# Mutating an antibody Fv against a Spirochaetota acylphosphatase

The starting design was an antibody Fv, with both variable domains resting against a helical face and neighbouring loops of an acylphosphatase from a Spirochaetota bacterium. Every structure and effect on binding described here was computed, not measured. Residues are numbered sequentially along each chain, not by an antibody scheme.

Target: MPGVRKHLIIRGRVQGVFYRVSFQERAFALDVTGWVKNNYEGSVEAVIEGSEGSIDKLIKWCYHGPRGASVTDVEVKSEEHTGSFNTLSIKHGGW

Starting design: VH: EVKLQESGPSLVKPSQTLSLTCSVTGDPEIELAWSWIRQFPGNRLEYMGFVYDNNQAAYNPSLKSRISITRDTSKNQYYLDLNSVTTEDTAVYYCANYLGLYWGQGTTVTVSS VL: DIELTQSPATLSVTPGNSVSISCRASQSVKYFDGQDALFWYQQKSHESPRLLIKYASKRLSGIPSRFSGSGSGTDFTLSINSVETEDLAVYFCQQLDPDNSTFGGGTKLEIK

Predicted starting complex, target first:
């Protein structure tokens, strides 16, 4: 019964285009939990947990993004699943 | 266990601005997309709009000339301002998150002379 | 705008029997990934709406299995198998769209 955990960095024109709320909506559709935030340098960062199939689908969506986004790169790093998230939260960034 | 609570006046005169507050408590990692929905006499629901991070908002096109939805992150509150109200704006006003998981109890607003 | 038409406006049912509520959209509510952005809510008297079904067919945690959703594109159904007395409520469909969300007109379920 493996849950998977991924750490994402999403680059391109991805801020100011409803990326995070659209990310949250897609995670809700896929029963994926975790968090998503804007980074100061212009990327979107996320940590996500869920079934392997749902995570793969969400990552595939990340390359497209919402209307208005222009995604140039999605960096993906596998981490150990913790089960610590109950929902997909939008964070305010670090500042 | 996110909880939402509407507050504001229950009676507003025509041509005035209706101003409501939604207070959010419980979940410390507050969702950033928050909505207002109203319910008219006779049960019809109308989606009014939502506010996003940094006060970016999207509005029902039928209301966009007179609606403003804003937020104050430091108070965990978000606000509805509806200008130039008429008796047709009499409704129960709900705050909810964008995805519809959490709803306030609703507050009844009557627009009357 | 996408109009949602619910039918019937009112249902009357004996506990233990099953019902179906229709929601028809004026345009497809299918998202680009193939999922339908169609949601079902229950609203009991003097309460706020409660989300039952997300994305046409996905029941939320804690919702009884007698509730199910089906359909795609423009035609959707909420089914309640073996209705119970606590199911007395108005049921709404919603299409979720960041540009303009809309609700159906509601279906009142009465228990006899």
């Amino acid at each position: 019964m493996p849950g998977v955990r991924k750490h994402l960095i999403i680059r391109g024109r991805v801020q100011g285009v409803f990326y995070r709320v659209s990310f949250q909506e897609r995670a809700f559709a896929l029963d994926v939990t975790g968090w998503v935030k804007n980074n100061y340098e212009g990327s979107v960062e996320a940590v996500i947990e869920g079934s392997e199939g749902s995570i793969d689908k969400l990552i595939k969506w990340c390359y497209h993004g919402p209307r208005g986004a222009s995604v140039t790169d999605v960096e993906v790093k596998s981490e150990e699943h913790t089960g610590s998230f109950n929902t997909l939260s939008i964070k305010h960034g670090g500042w | 266990e996110v909880k939402l609570q509407e507050s504001g006046p229950s009676l507003v005169k025509p041509s005035q601005t209706l101003s409501l507050t939604c207070s959010v408590t419980g979940d410390p990692e507050i969702e950033l997309a928050w909505s207002w929905i109203r319910q008219f006499p006779g049960n019809r629901l109308e989606y009014m709009g939502f506010v996003y991070d940094n006060n970016q908002a999207a509005y029902n096109p039928s209301l966009k000339s007179r609606i403003s939805i804003t937020r104050d992150t430091s108070k965990n509150q978000y606000y509805l301002d509806l200008n130039s109200v008429t008796t047709e704006d009499t409704a129960v006003y709900y705050c909810a998150n964008y995805l519809g998981l959490y709803w306030g109890q609703g507050t009844t607003v009557t627009v009357s002379s | 705008d996408i109009e949602l038409t619910q039918s019937p406006a009112t249902l009357s049912v004996t506990p233990g029997n099953s019902v179906s509520i229709s929601c028809r959209a004026s345009q497809s509510v299918k998202y680009f990934d193939g999922q339908d952005a169609l949601f079902w809510y229950q609203q009991k008297s003097h309460e706020s709406p409660r989300l039952l079904i997300k994305y046409a067919s996905k029941r939320l945690s804690g919702i009884p299995s007698r509730f199910s959703g089906s359909g795609s594109g423009t035609d959707f159904t909420l089914s309640i198998n073996s209705v119970e007395t606590e199911d007395l409520a108005v049921y709404f469909c919603q299409q979720l769209d960041p540009d303009n969300s809309t609700f159906g007109g509601g279906t009142k379920l009465e228990i006899k």

Heavy-chain CDR-H2 covered the target's Phe18, in a loop, and Arg20 and Val21, in a helix. CDR-H3 continued along that helix from Val21 to Phe28. Light-chain CDR-L1 met target Arg26, Ala29 and Trp61, while CDR-L2 and the adjacent framework lay against Glu25, Phe28, Ala29 and Asp31. CDR-L3 reached target Arg67.

Each variant was made from the current lead, meaning the best design up to that point, and compared with it.

## 1. Heavy-chain Leu99Gly

In the presence of heavy-chain Leu99Gly, predicted binding was greatly diminished. This CDR-H3 leucine had packed against Gln24, Glu25 and Phe28 on the target helix, and without it the Fv could not be placed reliably. Glycine removes the whole side chain and loosens the backbone, so the likely cost was lost hydrophobic packing, perhaps along with a floppier loop. The leucine stayed.

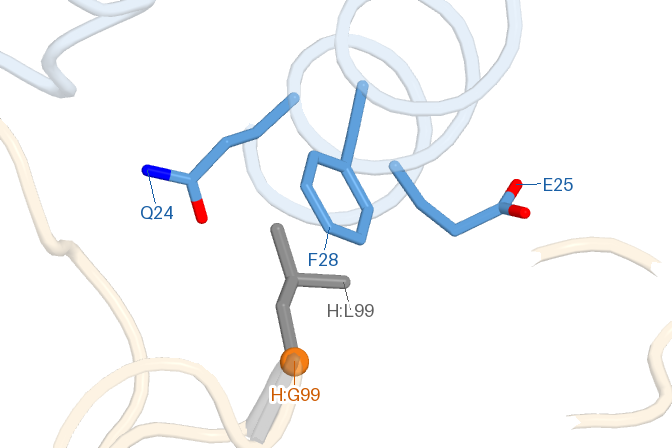
Heavy-chain Leu99Gly laid onto the earlier design's pose, with the old side chain in gray, the new residue in orange and target Gln24, Glu25 and Phe28 in blue. Dashes in these pictures mark polar contacts in a single prediction; some don't hold up in repeat predictions, and the text doesn't count them.

## 2. Heavy-chain Asp27Gly

With heavy-chain Asp27Gly, the predicted affinity was essentially unaltered. Neither residue made a lasting contact with the target from this CDR-H1 position, which probably explains why dropping a charge and adding flexibility mattered so little. The mutation was not kept.

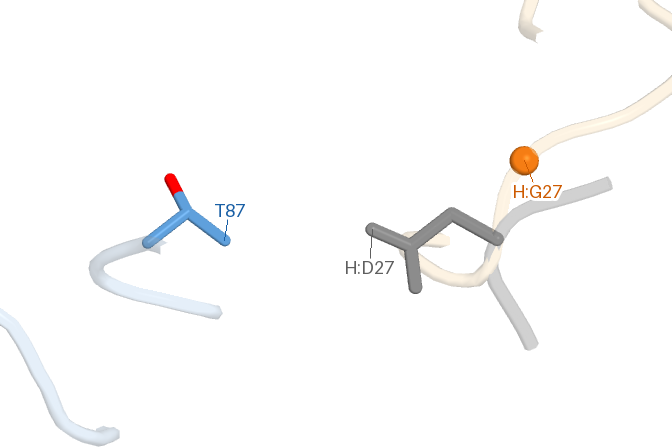
Heavy-chain Asp27Gly, shown with target Thr87.

## 3. Light-chain Asp33Tyr

Light-chain Asp33Tyr brought a decline from the current lead in computed affinity. The CDR-L1 aspartate had formed a salt bridge with target Arg26, whereas the tyrosine variant had no dependable binding pose. Tyrosine can stack on an arginine but cannot balance its charge, and it needs much more room. Either could have mattered, and the aspartate was retained.

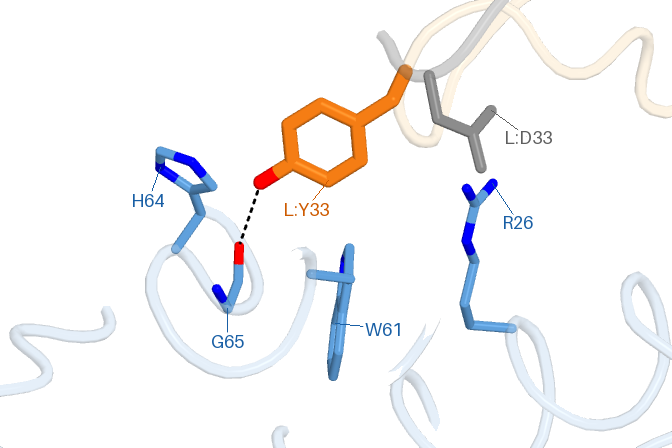
Light-chain Asp33Tyr near target Arg26, Trp61, His64 and Gly65.

## 4. Light-chain Asp99Glu

The model suggested that light-chain Asp99Glu left affinity about where it was. In CDR-L3, the aspartate had made a salt bridge with Arg67 in a target loop, while the longer glutamate only grazed that arginine. I would infer that the exact geometry of this pair contributed little, although both residues are acidic, so the need for the charge went untested. The current lead stood.

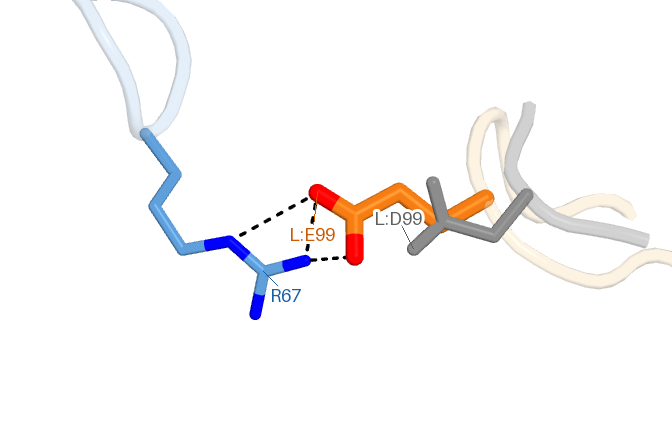
Light-chain Asp99Glu beside target Arg67.

## 5. Light-chain Asp33Leu

With light-chain Asp33Leu, the modelled association with the target deteriorated. The salt bridge to target Arg26 was again removed, and again no trustworthy pose emerged. Leucine is much closer to aspartate in shape than tyrosine is, so bulk alone is a poor explanation for both results. Their common feature was the loss of the carboxylate, which stayed in the design.

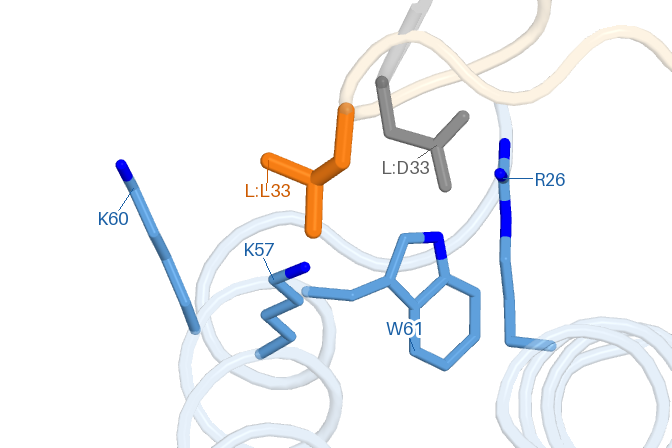
Light-chain Asp33Leu with target Arg26, Lys57, Lys60 and Trp61.

## 6. Light-chain Lys54Arg

Following light-chain Lys54Arg, the target was expected to be bound less well than by the current lead. This framework lysine had packed on target Phe28, hydrogen-bonded to its backbone and formed a salt bridge with target Asp31. Arginine kept the positive charge, yet the variant's placement was uncertain. Its broad, flat guanidinium group may not fit where a compact amine could serve both polar partners. Lysine was retained.

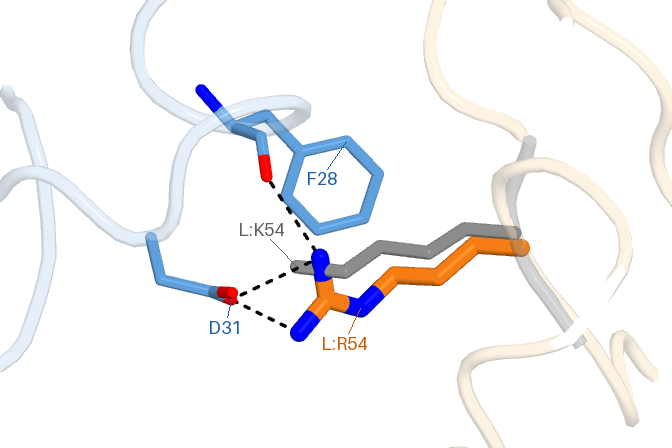
Light-chain Lys54Arg next to target Phe28 and Asp31.

## 7. Heavy-chain Tyr98Arg

In the presence of heavy-chain Tyr98Arg, binding appeared much weaker in the prediction. The CDR-H3 tyrosine had rested on target Val21, and the arginine variant gave no convincing complex. Target Glu25 was nearby, but an available opposite charge does not guarantee a useful salt bridge. A flexible, charged side chain was probably a poor substitute for an aromatic ring against valine, and the mutation was dropped.

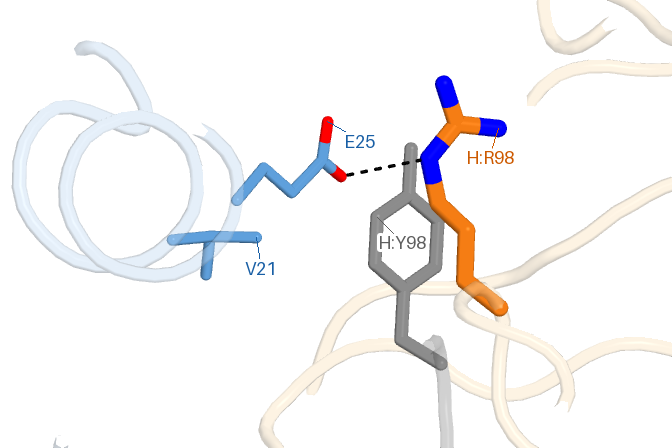
Heavy-chain Tyr98Arg with target Val21 and Glu25.

## 8. Light-chain Pro98Leu

For light-chain Pro98Leu, the predicted affinity improved. The CDR-L3 proline had made no consistent contact, but leucine reached target Phe18. Elsewhere, heavy-chain Ile30 gained packing on target Thr87, and heavy-chain Tyr98 on target Glu25.

A branched aliphatic side chain suits a phenyl ring, so the new contact is a plausible source of the gain. Removing proline may also have let the loop settle differently. This variant became the current lead.

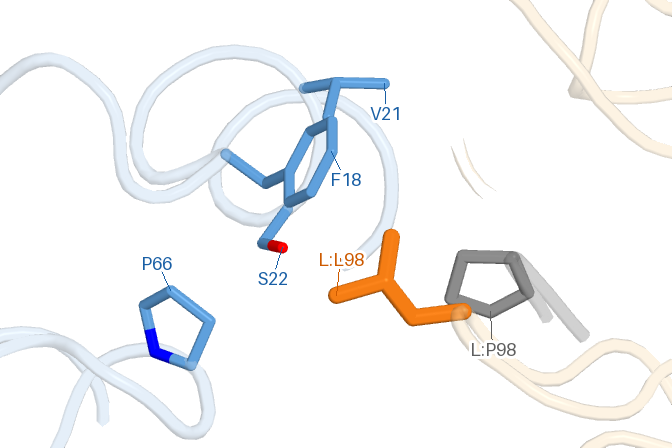
Light-chain Pro98Leu with target Phe18, Val21, Ser22 and Pro66.

## 9. Light-chain Asn100Gly

Light-chain Asn100Gly showed no real departure from the current lead in computed affinity. This CDR-L3 position did not engage the target consistently with either residue. The recently gained contact between heavy-chain Ile30 and target Thr87 disappeared, which suggests that it was worth little. The mutation was not carried forward.

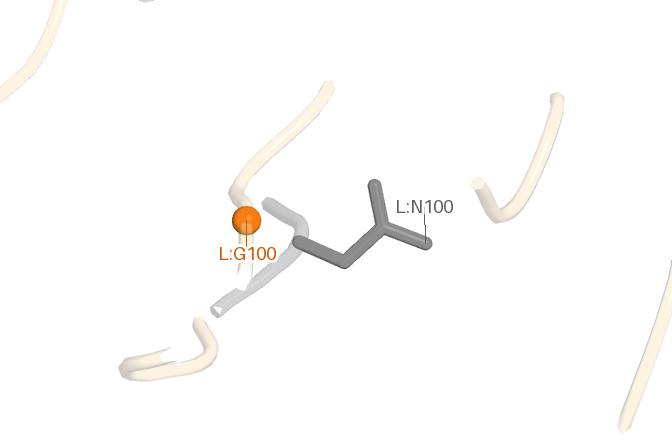
Light-chain Asn100Gly, with no target residue close enough to be drawn.

## 10. Heavy-chain Asp53Glu

The model suggested that heavy-chain Asp53Glu lowered affinity. The CDR-H2 aspartate had both packed against target Arg20 and formed a salt bridge with it. Glutamate preserved the bridge but lost the packing, and heavy-chain Tyr98 also lost its contact with target Glu25. The extra methylene may have held the partners in a looser arrangement, so keeping a salt bridge was not enough. Aspartate stayed.

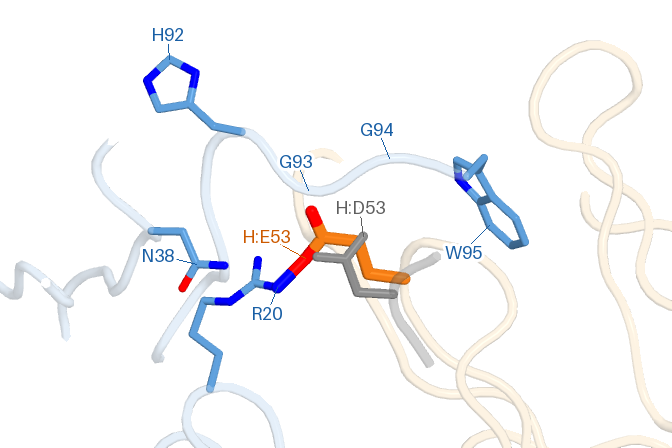
Heavy-chain Asp53Glu with target Arg20, Asn38 and the stretch from His92 to Trp95.

## 11. Light-chain Tyr31Trp

With light-chain Tyr31Trp, the predicted association weakened. In the current lead, this CDR-L1 tyrosine packed on target Glu25 and Arg26. Tryptophan kept those contacts and extended to target Ala29.

However, light-chain Tyr55 lost its packing and side-chain hydrogen bond with target Glu25, and heavy-chain Ala33 came away from target Val21. The larger ring seems to have gained local contact at the expense of the overall fit. It was not kept.

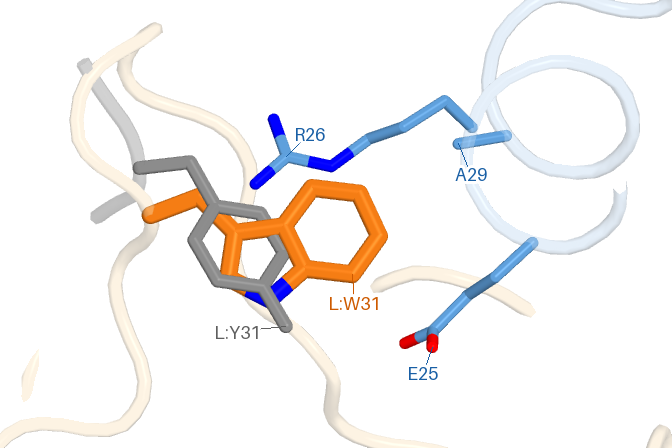
Light-chain Tyr31Trp against target Glu25, Arg26 and Ala29.

## 12. Heavy-chain Tyr98Arg

Following heavy-chain Tyr98Arg, this time alongside light-chain Leu98, the target was expected to be bound far less well than by the current lead. The tyrosine now packed on target Glu25 as well as Val21, and replacing it again left the pose unresolved. The same result in both backgrounds strengthened the case that arginine could not stand in for this ring. Tyrosine remained.

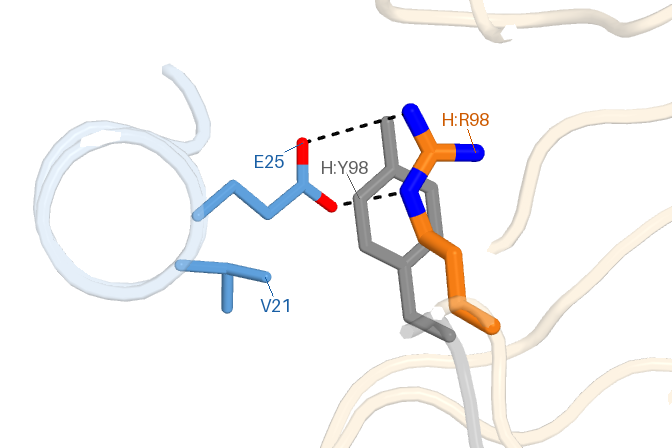
Heavy-chain Tyr98Arg in the light-chain Leu98 background, with target Val21 and Glu25.

## 13. Heavy-chain Leu32Tyr

In the presence of heavy-chain Leu32Tyr, modelled binding was enhanced. The CDR-H1 leucine had packed on target Gln24 in the current lead, and tyrosine did likewise. The backbone of neighbouring heavy-chain Glu31 gained a hydrogen bond to Gln24, while heavy-chain Tyr52 lost one to the backbone of target Arg20.

An aromatic face is a reasonable partner for a glutamine's flat amide, and it may have helped position the loop for the new bond. This variant became the current lead.

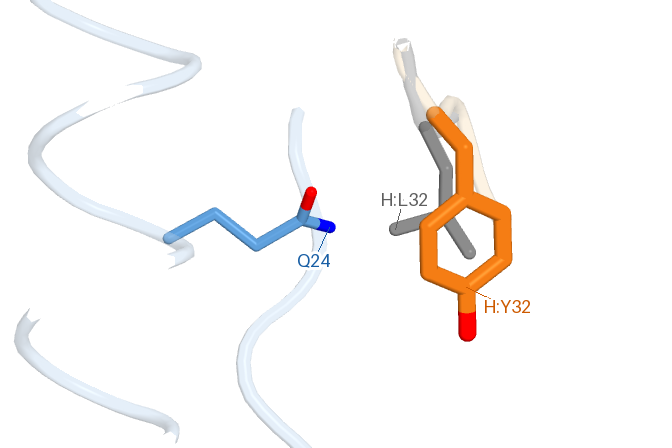
Heavy-chain Leu32Tyr against target Gln24.

## 14. Heavy-chain Tyr52Asp

For heavy-chain Tyr52Asp, the computed affinity improved. The CDR-H2 tyrosine had been packing on target Arg20, Val21 and Ile90, whereas aspartate touched target Phe18 instead. Heavy-chain Glu31 also lost its contact with target His92.

The contacts do not explain this gain well. Relief of crowding or extra negative charge near target Arg20 might have helped, but no salt bridge from the new aspartate was seen. The mutation was carried forward.

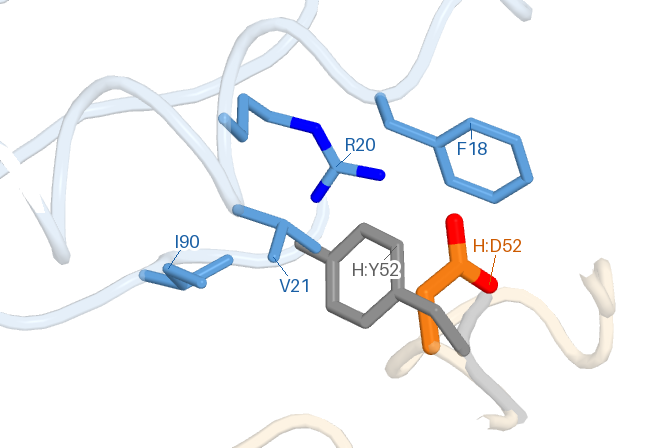
Heavy-chain Tyr52Asp with target Phe18, Arg20, Val21 and Ile90.

## 15. Heavy-chain Ala58Leu

Heavy-chain Ala58Leu gave a predicted improvement over the current lead. This CDR-H2 alanine already touched target Phe18, and leucine kept that contact with more hydrophobic surface to offer. Across the interface, light-chain Tyr31 gained a hydrogen bond and packing with target Glu25, and light-chain Leu51 regained packing on target Phe28. Fuller coverage of Phe18 may have helped seat the whole Fv. The mutation was kept.

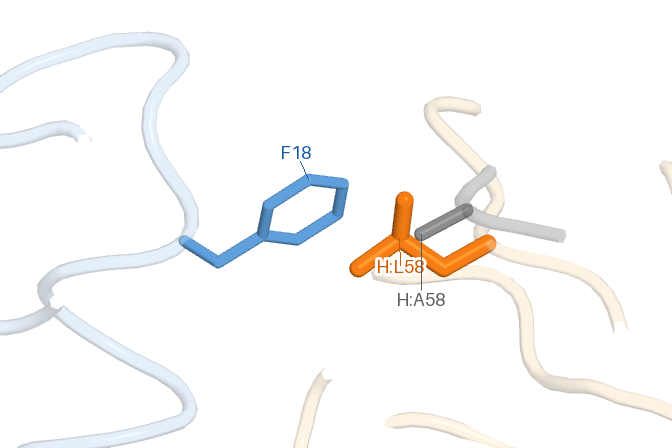
Heavy-chain Ala58Leu against target Phe18.

## The resulting design and what the target wants

The best design combined light-chain Pro98Leu with heavy-chain Leu32Tyr, Tyr52Asp and Ala58Leu. Its predicted binding was far better than that of the starting design, and its interface was modelled with confidence.

Final design: VH: EVKLQESGPSLVKPSQTLSLTCSVTGDPEIEYAWSWIRQFPGNRLEYMGFVDDNNQALYNPSLKSRISITRDTSKNQYYLDLNSVTTEDTAVYYCANYLGLYWGQGTTVTVSS VL: DIELTQSPATLSVTPGNSVSISCRASQSVKYFDGQDALFWYQQKSHESPRLLIKYASKRLSGIPSRFSGSGSGTDFTLSINSVETEDLAVYFCQQLDLDNSTFGGGTKLEIK

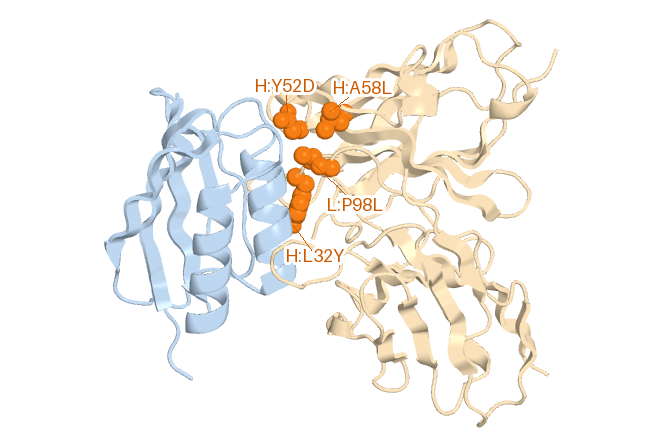
The whole final complex, with the target in pale blue, the binder in pale orange and the side chains that differ from the start as orange spheres.

The predictions favored preserving the hydrophobic packing along the target helix, with aromatic heavy-chain Tyr98 over Val21 and Glu25, and aliphatic heavy-chain Leu99 over Gln24, Glu25 and Phe28. They also favored tyrosine at heavy-chain 32, against target Gln24. Target Phe18 offered room for gains, with leucines at light-chain 98 and heavy-chain 58 joining heavy-chain Phe50 around its ring. Aspartate was preferred to tyrosine at nearby heavy-chain 52, for reasons that remained unclear.

Among the charged contacts, the predictions favored short acidic side chains at heavy-chain 53 and light-chain 33, facing target Arg20 and Arg26 respectively, and lysine at light-chain 54 for target Phe28 and Asp31. Light-chain 99 tolerated either acid, and heavy-chain 27 and light-chain 100 tolerated glycine.

They argued most strongly against glycine at heavy-chain 99 and arginine at heavy-chain 98. They also disfavored uncharged replacements for light-chain Asp33, and even conservative enlargements of heavy-chain Asp53, light-chain Lys54 and light-chain Tyr31, where the existing side chains appeared to fit better.